The surface this binder covers is a shallow, largely hydrophobic patch on a DUF5615 domain-containing protein from Chloroflexota; the target sequence may be just one domain of that protein. The patch is formed by a helix and neighboring strands, with charged residues around its rim. A 66-residue minibinder lays two helices across it. All structures and binding effects here are computational predictions, with no experimental measurement behind them.

Target sequence: MKEEDNKTPPKLLLDEHIWLYLAKLLREQGFDVTHVNEVDLVATPDNKIMEYAISKKMAVVTFNIKDYIPLAIQYVEDGKEHYGVVVSKELSRGELQKRVIKLLKNVTAEELMNSVRYL

Starting binder: DDDEERDPEIEKEIQRMFKSVYRYIKKRKKDGPDSEESRKKTRSMIQEFYEYIIFFAKEEDKDDDD

Here is the predicted structure of the unmutated complex.
Amino acid sequence: MKEEDNKTPPKLLLDEHIWLYLAKLLREQGFDVTHVNEVDLVATPDNKIMEYAISKKMAVVTFNIKDYIPLAIQYVEDGKEHYGVVVSKELSRGELQKRVIKLLKNVTAEELMNSVRYL
Amino acid sequence: DDDEERDPEIEKEIQRMFKSVYRYIKKRKKDGPDSEESRKKTRSMIQEFYEYIIFFAKEEDKDDDD
Repeated sequence: MKEEDNKTPPKLLLDEHIWLYLAKLLREQGFDVTHVNEVDLVATPDNKIMEYAISKKMAVVTFNIKDYIPLAIQYVEDGKEHYGVVVSKELSRGELQKRVIKLLKNVTAEELMNSVRYL
Repeated sequence: DDDEERDPEIEKEIQRMFKSVYRYIKKRKKDGPDSEESRKKTRSMIQEFYEYIIFFAKEEDKDDDD
């Protein structure tokens, strides 16, 4: 079984405040993107969203810098691994799509592991 | 197209700062007990990282308003 992690795009879980339809648009382009609404995680505590993302080997994409940066640091303090946290300010739908596609094309799943990125 | 060219050093700096925090915490936990000084350094590094991200997000908001 050969590894292709060096070139594999990250899998993404989009937070509830992100445009829901974006996940479908990106899946139509061949990327592995899920929205929390599609898995019944709306109104779910951030730590539970992280646990779900980890179980599916997904990075979390969120506008909630204030809550997710401390959470990512807590994971380091606890010796826990995750598959990435991507934070951003709120963006228009078109700009959001452009930046998420750029991320998916330029950052590998391996590079994003245990990392924090700004979108 | 707007100023689509962000300075790529900003993203790299965010990555470097987080990696520094990550490595410092992991080494502290592996190599022995925490000291008050090592905890203070950890908090300083985390605060610097957080402030850098917040500063950058605020600079992008100025561009969006105009």

The target's helix presents Ile65, Ile69, Ile73 and Val76, and the adjoining strand presents Val116, Arg117 and Tyr118. Each step edits the binder and compares the result with the parent, the best design up to that point.

The first step combines Ala57Ile and Asp61Asn on the binder's second helix. Ala57 only grazes target Ile65 and Tyr118, while Asp61 forms a salt bridge with target Lys89. The pair comes out behind in the prediction and is dropped. The variant has no reliable placement on the target. Crowding by the branched isoleucine and loss of the charge pair are both conceivable, and this step cannot separate them.

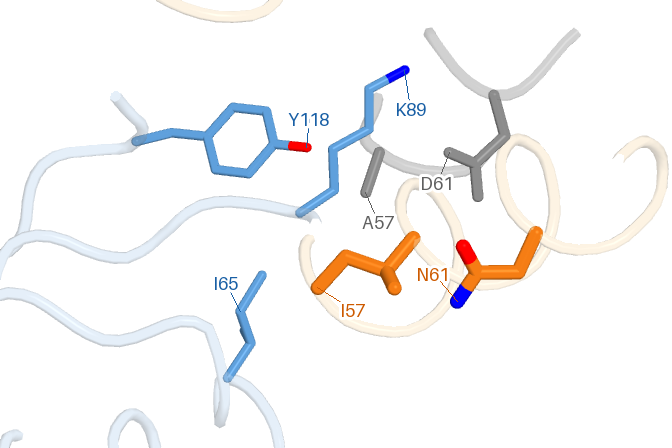
Ala57Ile and Asp61Asn near target Ile65, Lys89 and Tyr118, with old side chains in gray, new ones in orange and target residues in blue. These views use one predicted model apiece and draw its polar contacts as dashes; the text follows the consensus of the predictions, so the two can differ.

Lys29Tyr and Thr42His alter both helices near target Glu77. Lys29 lies against that glutamate and hydrogen-bonds to its backbone, whereas Thr42 scarcely reaches it. Together the edits are predicted to be deleterious, and the parent stays. The model cannot settle on a binding mode. Trading a flexible cation for a ring beside an acidic residue may be costly, but the histidine could equally be responsible.

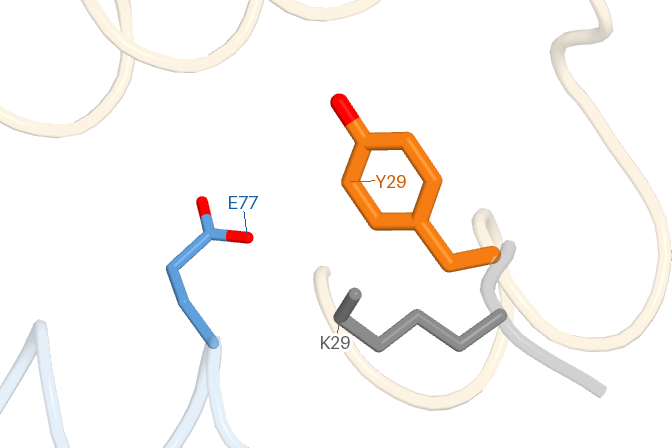
Lys29Tyr beside target Glu77, with the variant laid onto the parent's pose.

Arg28Tyr replaces a residue of the first helix that forms a salt bridge with the same target Glu77. The edit comes out behind in the prediction, with no dependable picture of its contacts. Tyrosine can donate a hydrogen bond but has no positive charge, so it is probably a poor substitute for arginine's pairing with the carboxylate.

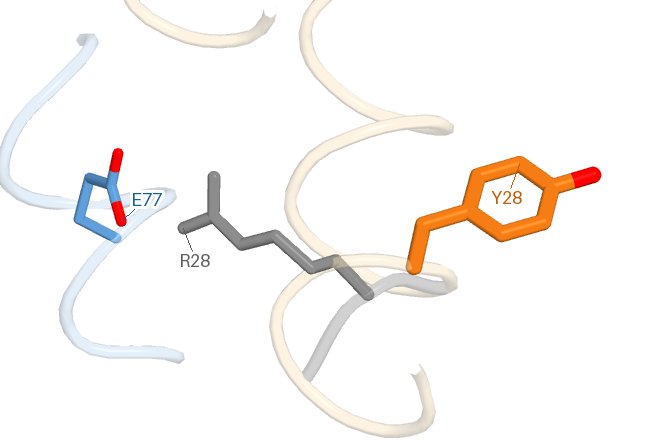
Arg28Tyr and target Glu77, with the variant superimposed on the parent's pose.

Arg28Lys exchanges that salt-bridging arginine for the other strongly basic residue. This too is predicted to be deleterious, and Arg28 remains. The placement is again uncertain, but charge alone seems insufficient. Arginine's longer reach and its flat guanidinium group, able to engage both oxygens of a carboxylate, may be what suits this position.

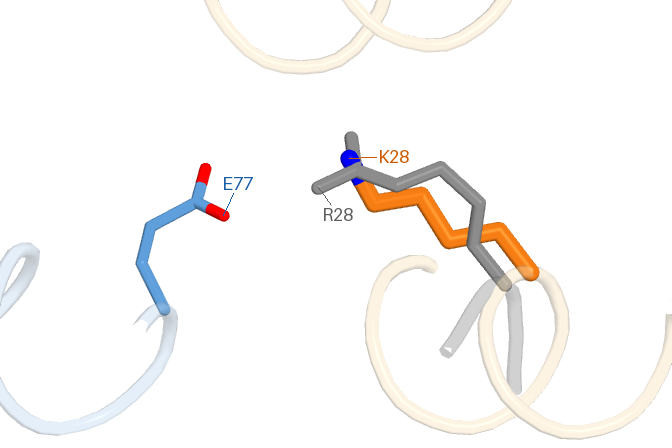
Arg28Lys next to target Glu77, with the variant laid onto the parent's pose.

One turn earlier on the first helix, Ile25Tyr changes a side chain that rests on target Val76 and Glu77. It comes out far behind in the prediction and is discarded. No trustworthy complex emerges. A plausible reading is that there is little room at the end of the target's helix, and a long aromatic side chain holds the binder away.

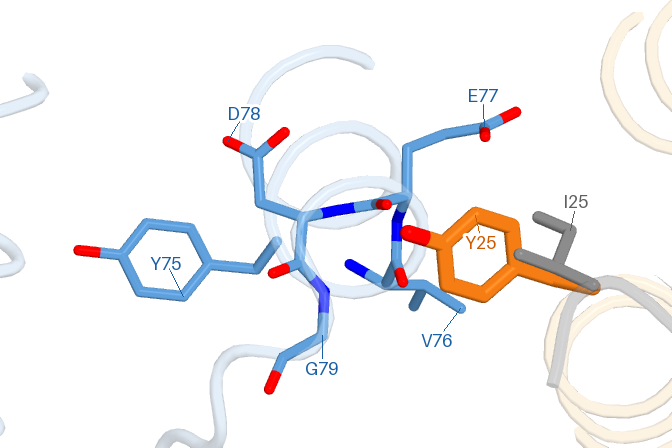
Ile25Tyr near target Tyr75, Val76, Glu77, Asp78 and Gly79, with the variant superimposed on the parent's pose.

The next step pairs Glu11Gln with Ile25Val. Glu11 just brushes target Tyr118, and Ile25 has its contacts with target Val76 and Glu77. The combination is predicted to be deleterious, leaving the parent unchanged. With the binding geometry unresolved, contacts offer no explanation, and the loss cannot be assigned to either the removed charge or the shortened side chain.

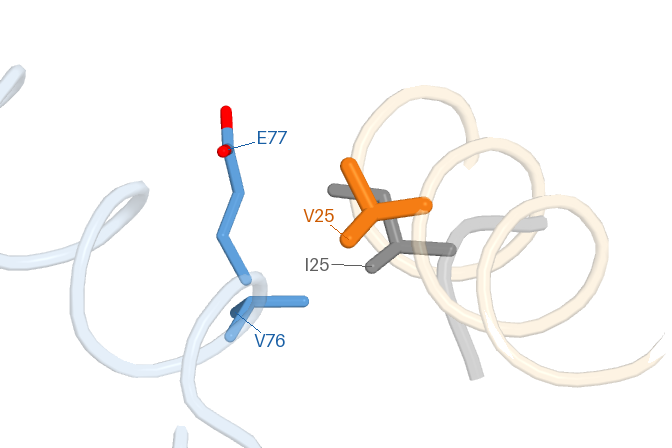
Ile25Val beside target Val76 and Glu77.

Gln15Val puts a small hydrophobic residue on the first helix, where glutamine leans against target Arg117. The edit is predicted to be neutral and is not kept. Valine lies against the same arginine, and binder Phe18 picks up a contact with target Ala72. Apparently the glutamine's amide contributes little that simple nonpolar contact cannot replace.

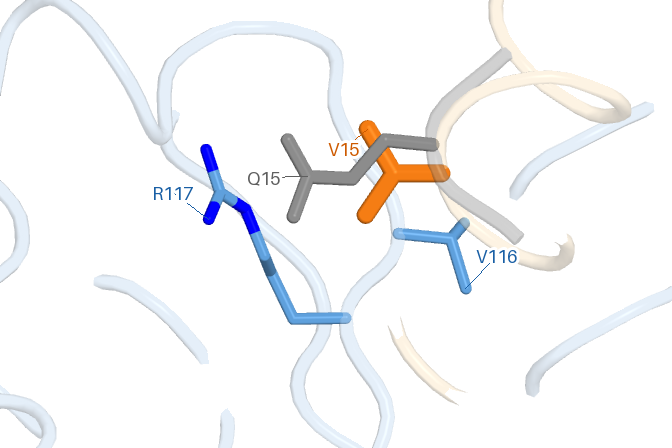
Gln15Val with target Val116 and Arg117.

Glu60Tyr acts on the second helix, where the glutamate lies along target Lys89 and hydrogen-bonds to target Tyr118. The prediction puts this variant far behind, and Glu60 stays. Its position on the target is poorly defined. A carboxylate can accept a bond from the tyrosine hydroxyl while complementing the nearby lysine, and a bulky neutral ring is unlikely to do both.

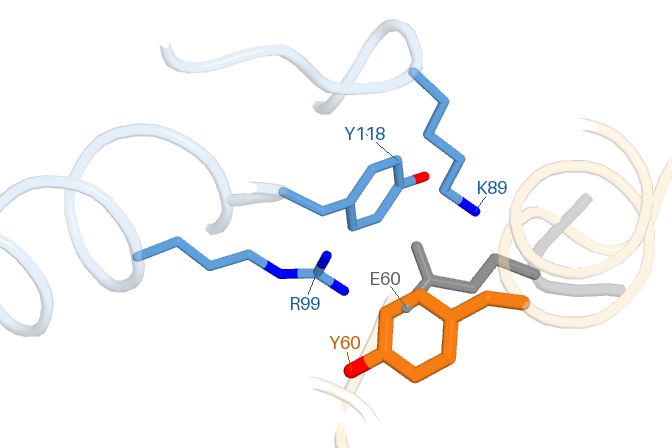
Glu60Tyr among target Lys89, Arg99 and Tyr118, with the variant laid onto the parent's pose.

Arg6Ile and Arg28Leu turn two arginines into aliphatic residues. Arg6, in the binder's opening loop, touches target Tyr118 and hydrogen-bonds to the backbone of target Leu119, though it sits near the like charge of target Arg99. Arg28 pairs with target Glu77. The variant comes out behind in the prediction and is set aside, with no secure placement. Any relief of repulsion may be outweighed by lost polar contacts. The result fits the earlier edits at position 28 and says little about position 6 alone.

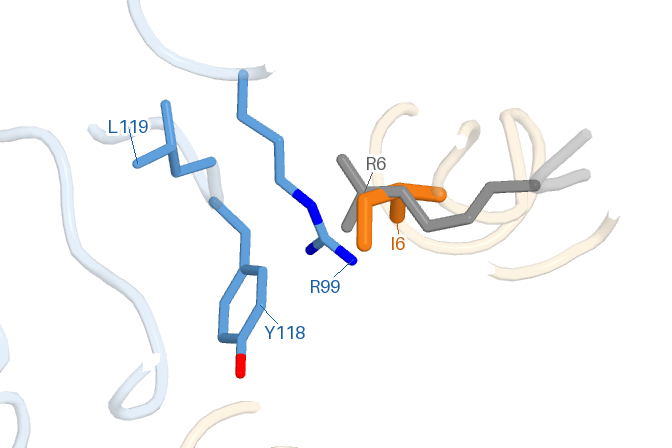
Arg6Ile near target Arg99, Tyr118 and Leu119.

Ile54Phe is combined with Asp61Asn on the second helix. Ile54 makes only marginal contact with target Ile65, and Asp61 holds the salt bridge to target Lys89. The pair is predicted to be strongly beneficial, and both edits enter the new parent. Phe54 spreads over target Ile65, Lys66 and Ile69, while Asn61 hardly meets Lys89. Elsewhere, binder Phe18, Tyr50 and Glu60 gain packing against target Ala72, Ile73 and Tyr118, respectively, and binder Ile53 loses Ile65. The ring plausibly covers hydrophobic surface that isoleucine could not reach, although neither edit is tested alone.

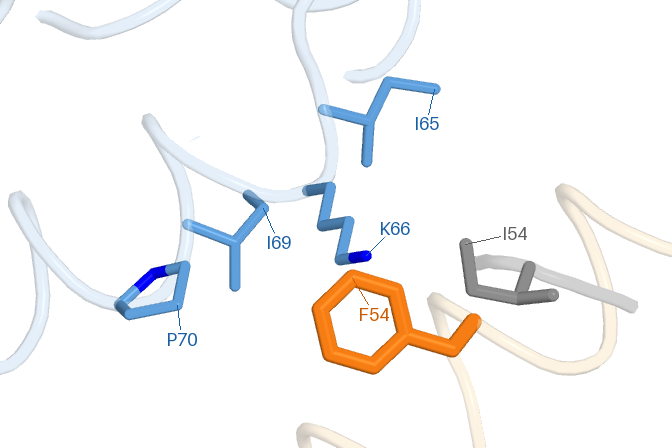
Ile54Phe with target Ile65, Lys66, Ile69 and Pro70.

Gln15Glu changes the amide lying against target Arg117 into a carboxylate of nearly the same shape. It comes out ahead in the prediction and is carried forward. Glu15 preserves the packing and adds a salt bridge to the arginine. Since valine made no appreciable difference here, the complementary charge is the likely source of the gain.

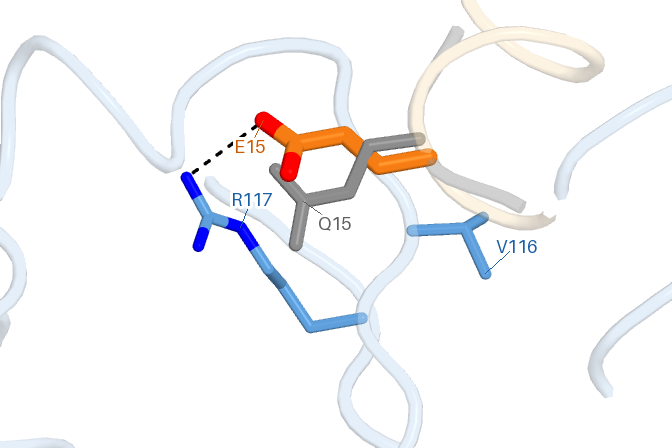
Gln15Glu with target Val116 and Arg117.

Phe18Tyr adds a hydroxyl to the first-helix ring that sits among target Ala72, Ile73, Val76, Ser115 and Val116. The predicted effect is neutral, so the parent keeps phenylalanine. Tyr18 retains that packing, reaches target His82 and Asn114, and hydrogen-bonds to His82 and the Ala72 backbone. Binder Lys19 also gains contacts with target Ser115 and the Met113 backbone. The new bonds may only repay the cost of taking a hydroxyl out of water.

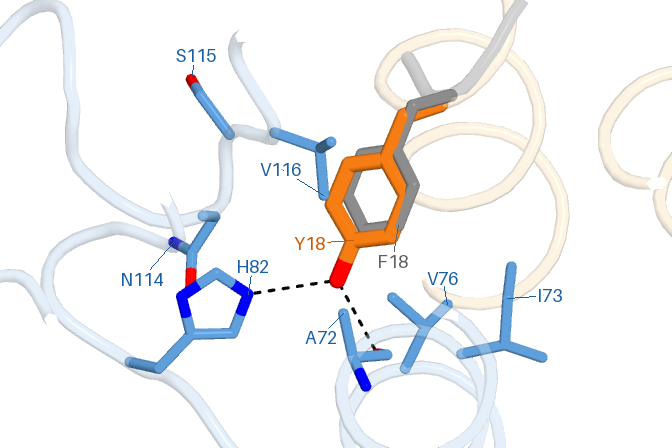
Phe18Tyr among target Ala72, Ile73, Val76, His82, Asn114, Ser115 and Val116.

One turn along, Tyr22Trp enlarges a residue that in the current parent touches target Val76 and Asn114 and hydrogen-bonds to the latter. The edit is predicted to be strongly deleterious and is abandoned. Trp22 keeps only the Val76 contact, and binder Glu15 loses its packing on target Arg117. The indole seems unable to reproduce the bond to Asn114, and its bulk may nudge the helix out of position.

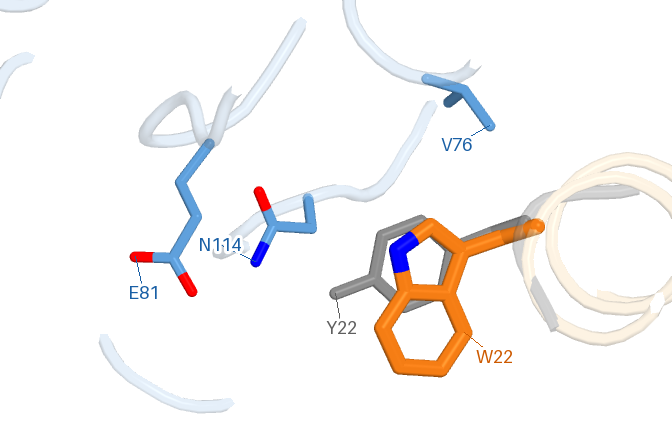
Tyr22Trp near target Val76, Glu81 and Asn114.

Tyr50Trp makes the same exchange on the second helix, where the tyrosine covers target Ile69, Pro70 and Ile73. This variant comes out far behind in the prediction, and Tyr50 is retained. The model gives no convincing arrangement of the two proteins. A single ring may already fit snugly against the target's helix, leaving no space for a wider, fused one.

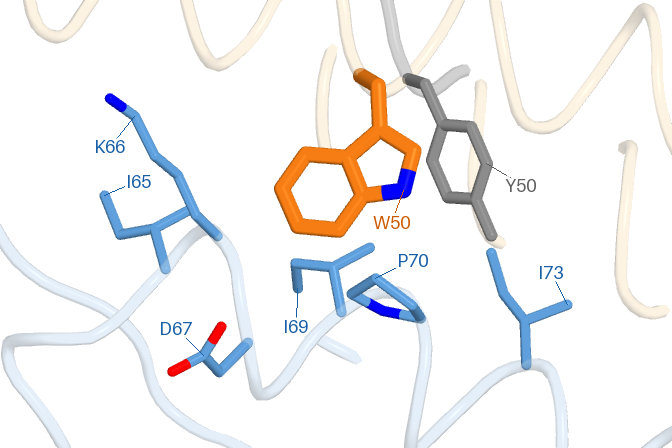
Tyr50Trp with target Ile65, Lys66, Asp67, Ile69, Pro70 and Ile73.

Ile25Val now appears alone, trimming a methyl group from the side chain that touches target Val76 and Glu77. It is predicted to be beneficial and joins the parent. Val25 keeps Val76 and lets go of Glu77, while binder Phe18 gains target Asn114. A smaller residue may let the helix settle more comfortably, consistent with the large predicted penalty for tyrosine. The earlier step containing this edit also carried Glu11Gln and had a different parent, either of which could account for the contrast.

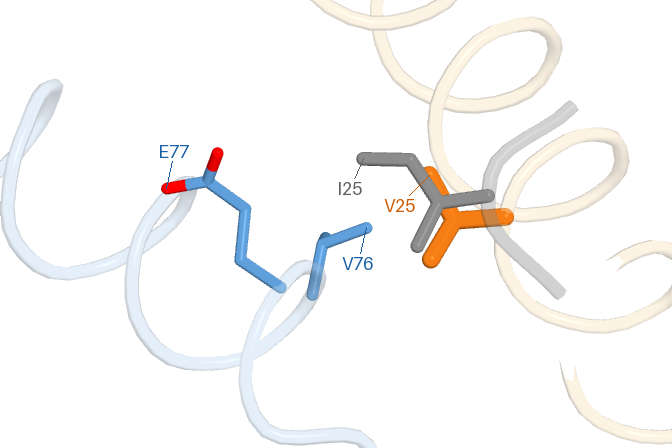
Ile25Val beside target Val76 and Glu77.

Ile53Thr and Ala57Ile alter successive turns of the second helix. Ile53 lies on target Ile69 and Tyr118, and Ala57 now fits against target Ile65 and Tyr118. The prediction places the pair far behind, and neither edit is kept. Thr53 only skims Ile69, Ile57 touches just Ile65, and binder Glu60 trades its hydrogen bond to Tyr118 for a salt bridge with target Lys89. Losing these contacts with Tyr118 is a likely cause, though the share of each edit is unknown.

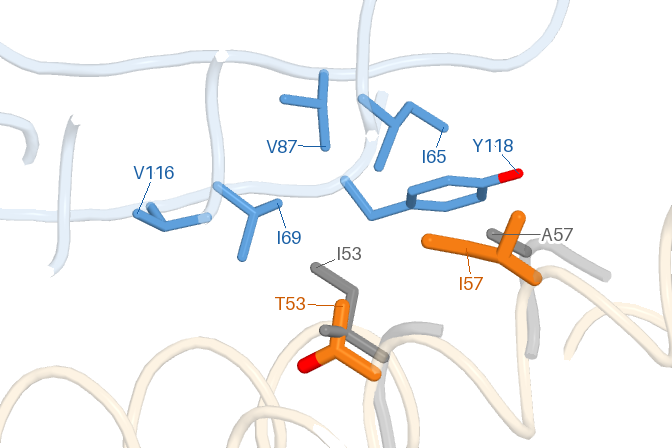
Ile53Thr and Ala57Ile among target Ile65, Ile69, Val87, Val116 and Tyr118.

Phe49Leu substitutes a smaller aliphatic side chain for the second-helix ring that spans target Ile69, Ile73 and Val116. It is predicted to be strongly deleterious, so Phe49 stays. The complex cannot be modelled with confidence. Leucine is hydrophobic too, but it probably lacks the reach and flat surface needed to bridge the target's helix and strand.

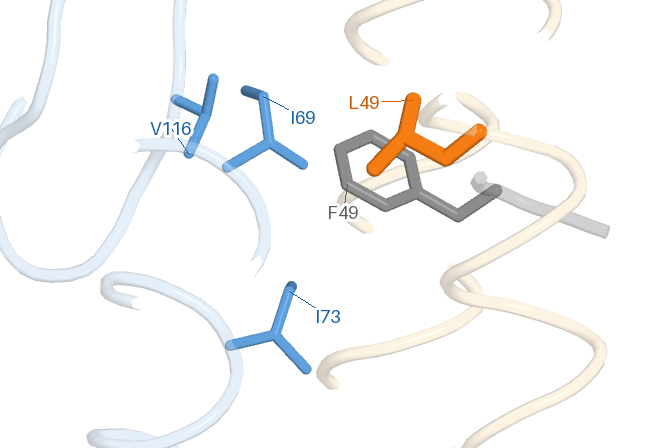
Phe49Leu with target Ile69, Ile73 and Val116.

Glu11Ala and Lys29Arg change opposite ends of the first helix. Glu11 lightly touches target Tyr118 and Leu119, while Lys29 rests on target Gly79 and hydrogen-bonds to the Glu77 backbone. The variant comes out level in the prediction and is not adopted. Ala11 still grazes Tyr118, and Arg29 keeps Gly79 without the hydrogen bond. Binder Arg6 and Ile53 gain target Leu119 and Ile65, respectively, while binder Phe18 loses target Asn114. These small shifts may simply cancel.

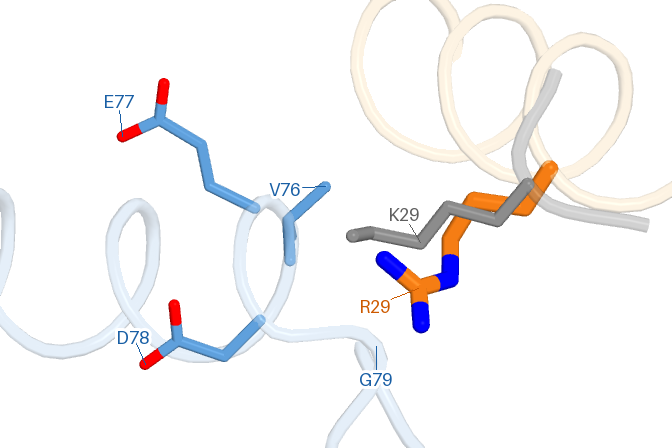
Lys29Arg near target Val76, Glu77, Asp78 and Gly79.

Glu11Ala is then paired with Ala57Ile. Glu11 is at the fringe of target Tyr118 and Leu119, and Ala57 is tucked against target Ile65 and Tyr118. The step is predicted to be deleterious, and the parent stands. Ala11 now packs against Tyr118, and Ile57 meets target Ile65 and Lys66. However, binder Phe18, Ile53 and Phe54 lose target Asn114, Tyr118 and Ile65, respectively. Isoleucine may act as a wedge: every variant carrying Ala57Ile falls behind in the prediction, although it is never tested alone.

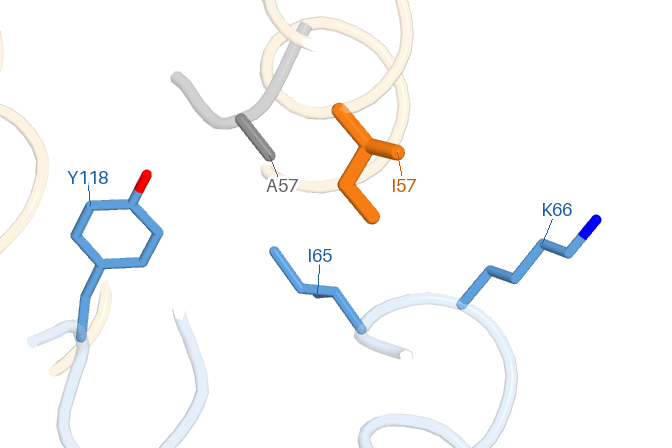
Ala57Ile with target Ile65, Lys66 and Tyr118.

The best design overall carries Gln15Glu, Ile25Val, Ile54Phe and Asp61Asn. It comes out far ahead of the starting binder in the prediction, and its interface is modelled with confidence.

Final binder: DDDEERDPEIEKEIERMFKSVYRYVKKRKKDGPDSEESRKKTRSMIQEFYEYIFFFAKEENKDDDD

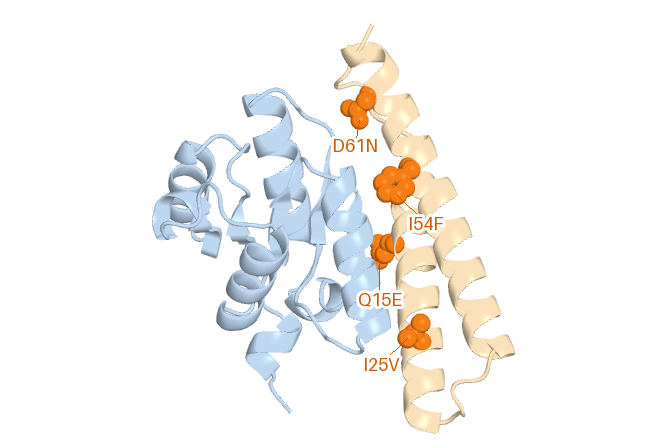
The whole final complex, with the target in pale blue, the binder in pale orange and the side chains that differ from the start as orange spheres.

For this target, the predictions favor a hydrophobic center built from single aromatic rings. Binder Phe18 and Phe49 bridge the target's helix and strand, with tyrosine an equal alternative at 18. Tyr50 and Phe54 cover the helix from target Ile65 to Ile73, and Tyr22 meets target Val76 while bonding to Asn114. Aliphatic residues complete the fit: valine at binder position 25 and, on the evidence of paired edits, isoleucine at 53 and alanine at 57.

At the rim, the predictions favor glutamate at binder position 15, opposite target Arg117, and at 60, between target Lys89 and Tyr118. Arginine is preferred at 28 in the starting design, although its salt bridge is absent from the final model, and the final design also does without the salt bridge from position 61. The changes to avoid, by the same predictions, are tryptophan at 22 or 50, tyrosine at 25 or 60, leucine at 49, and probably added bulk at 57 or a small polar residue at 53.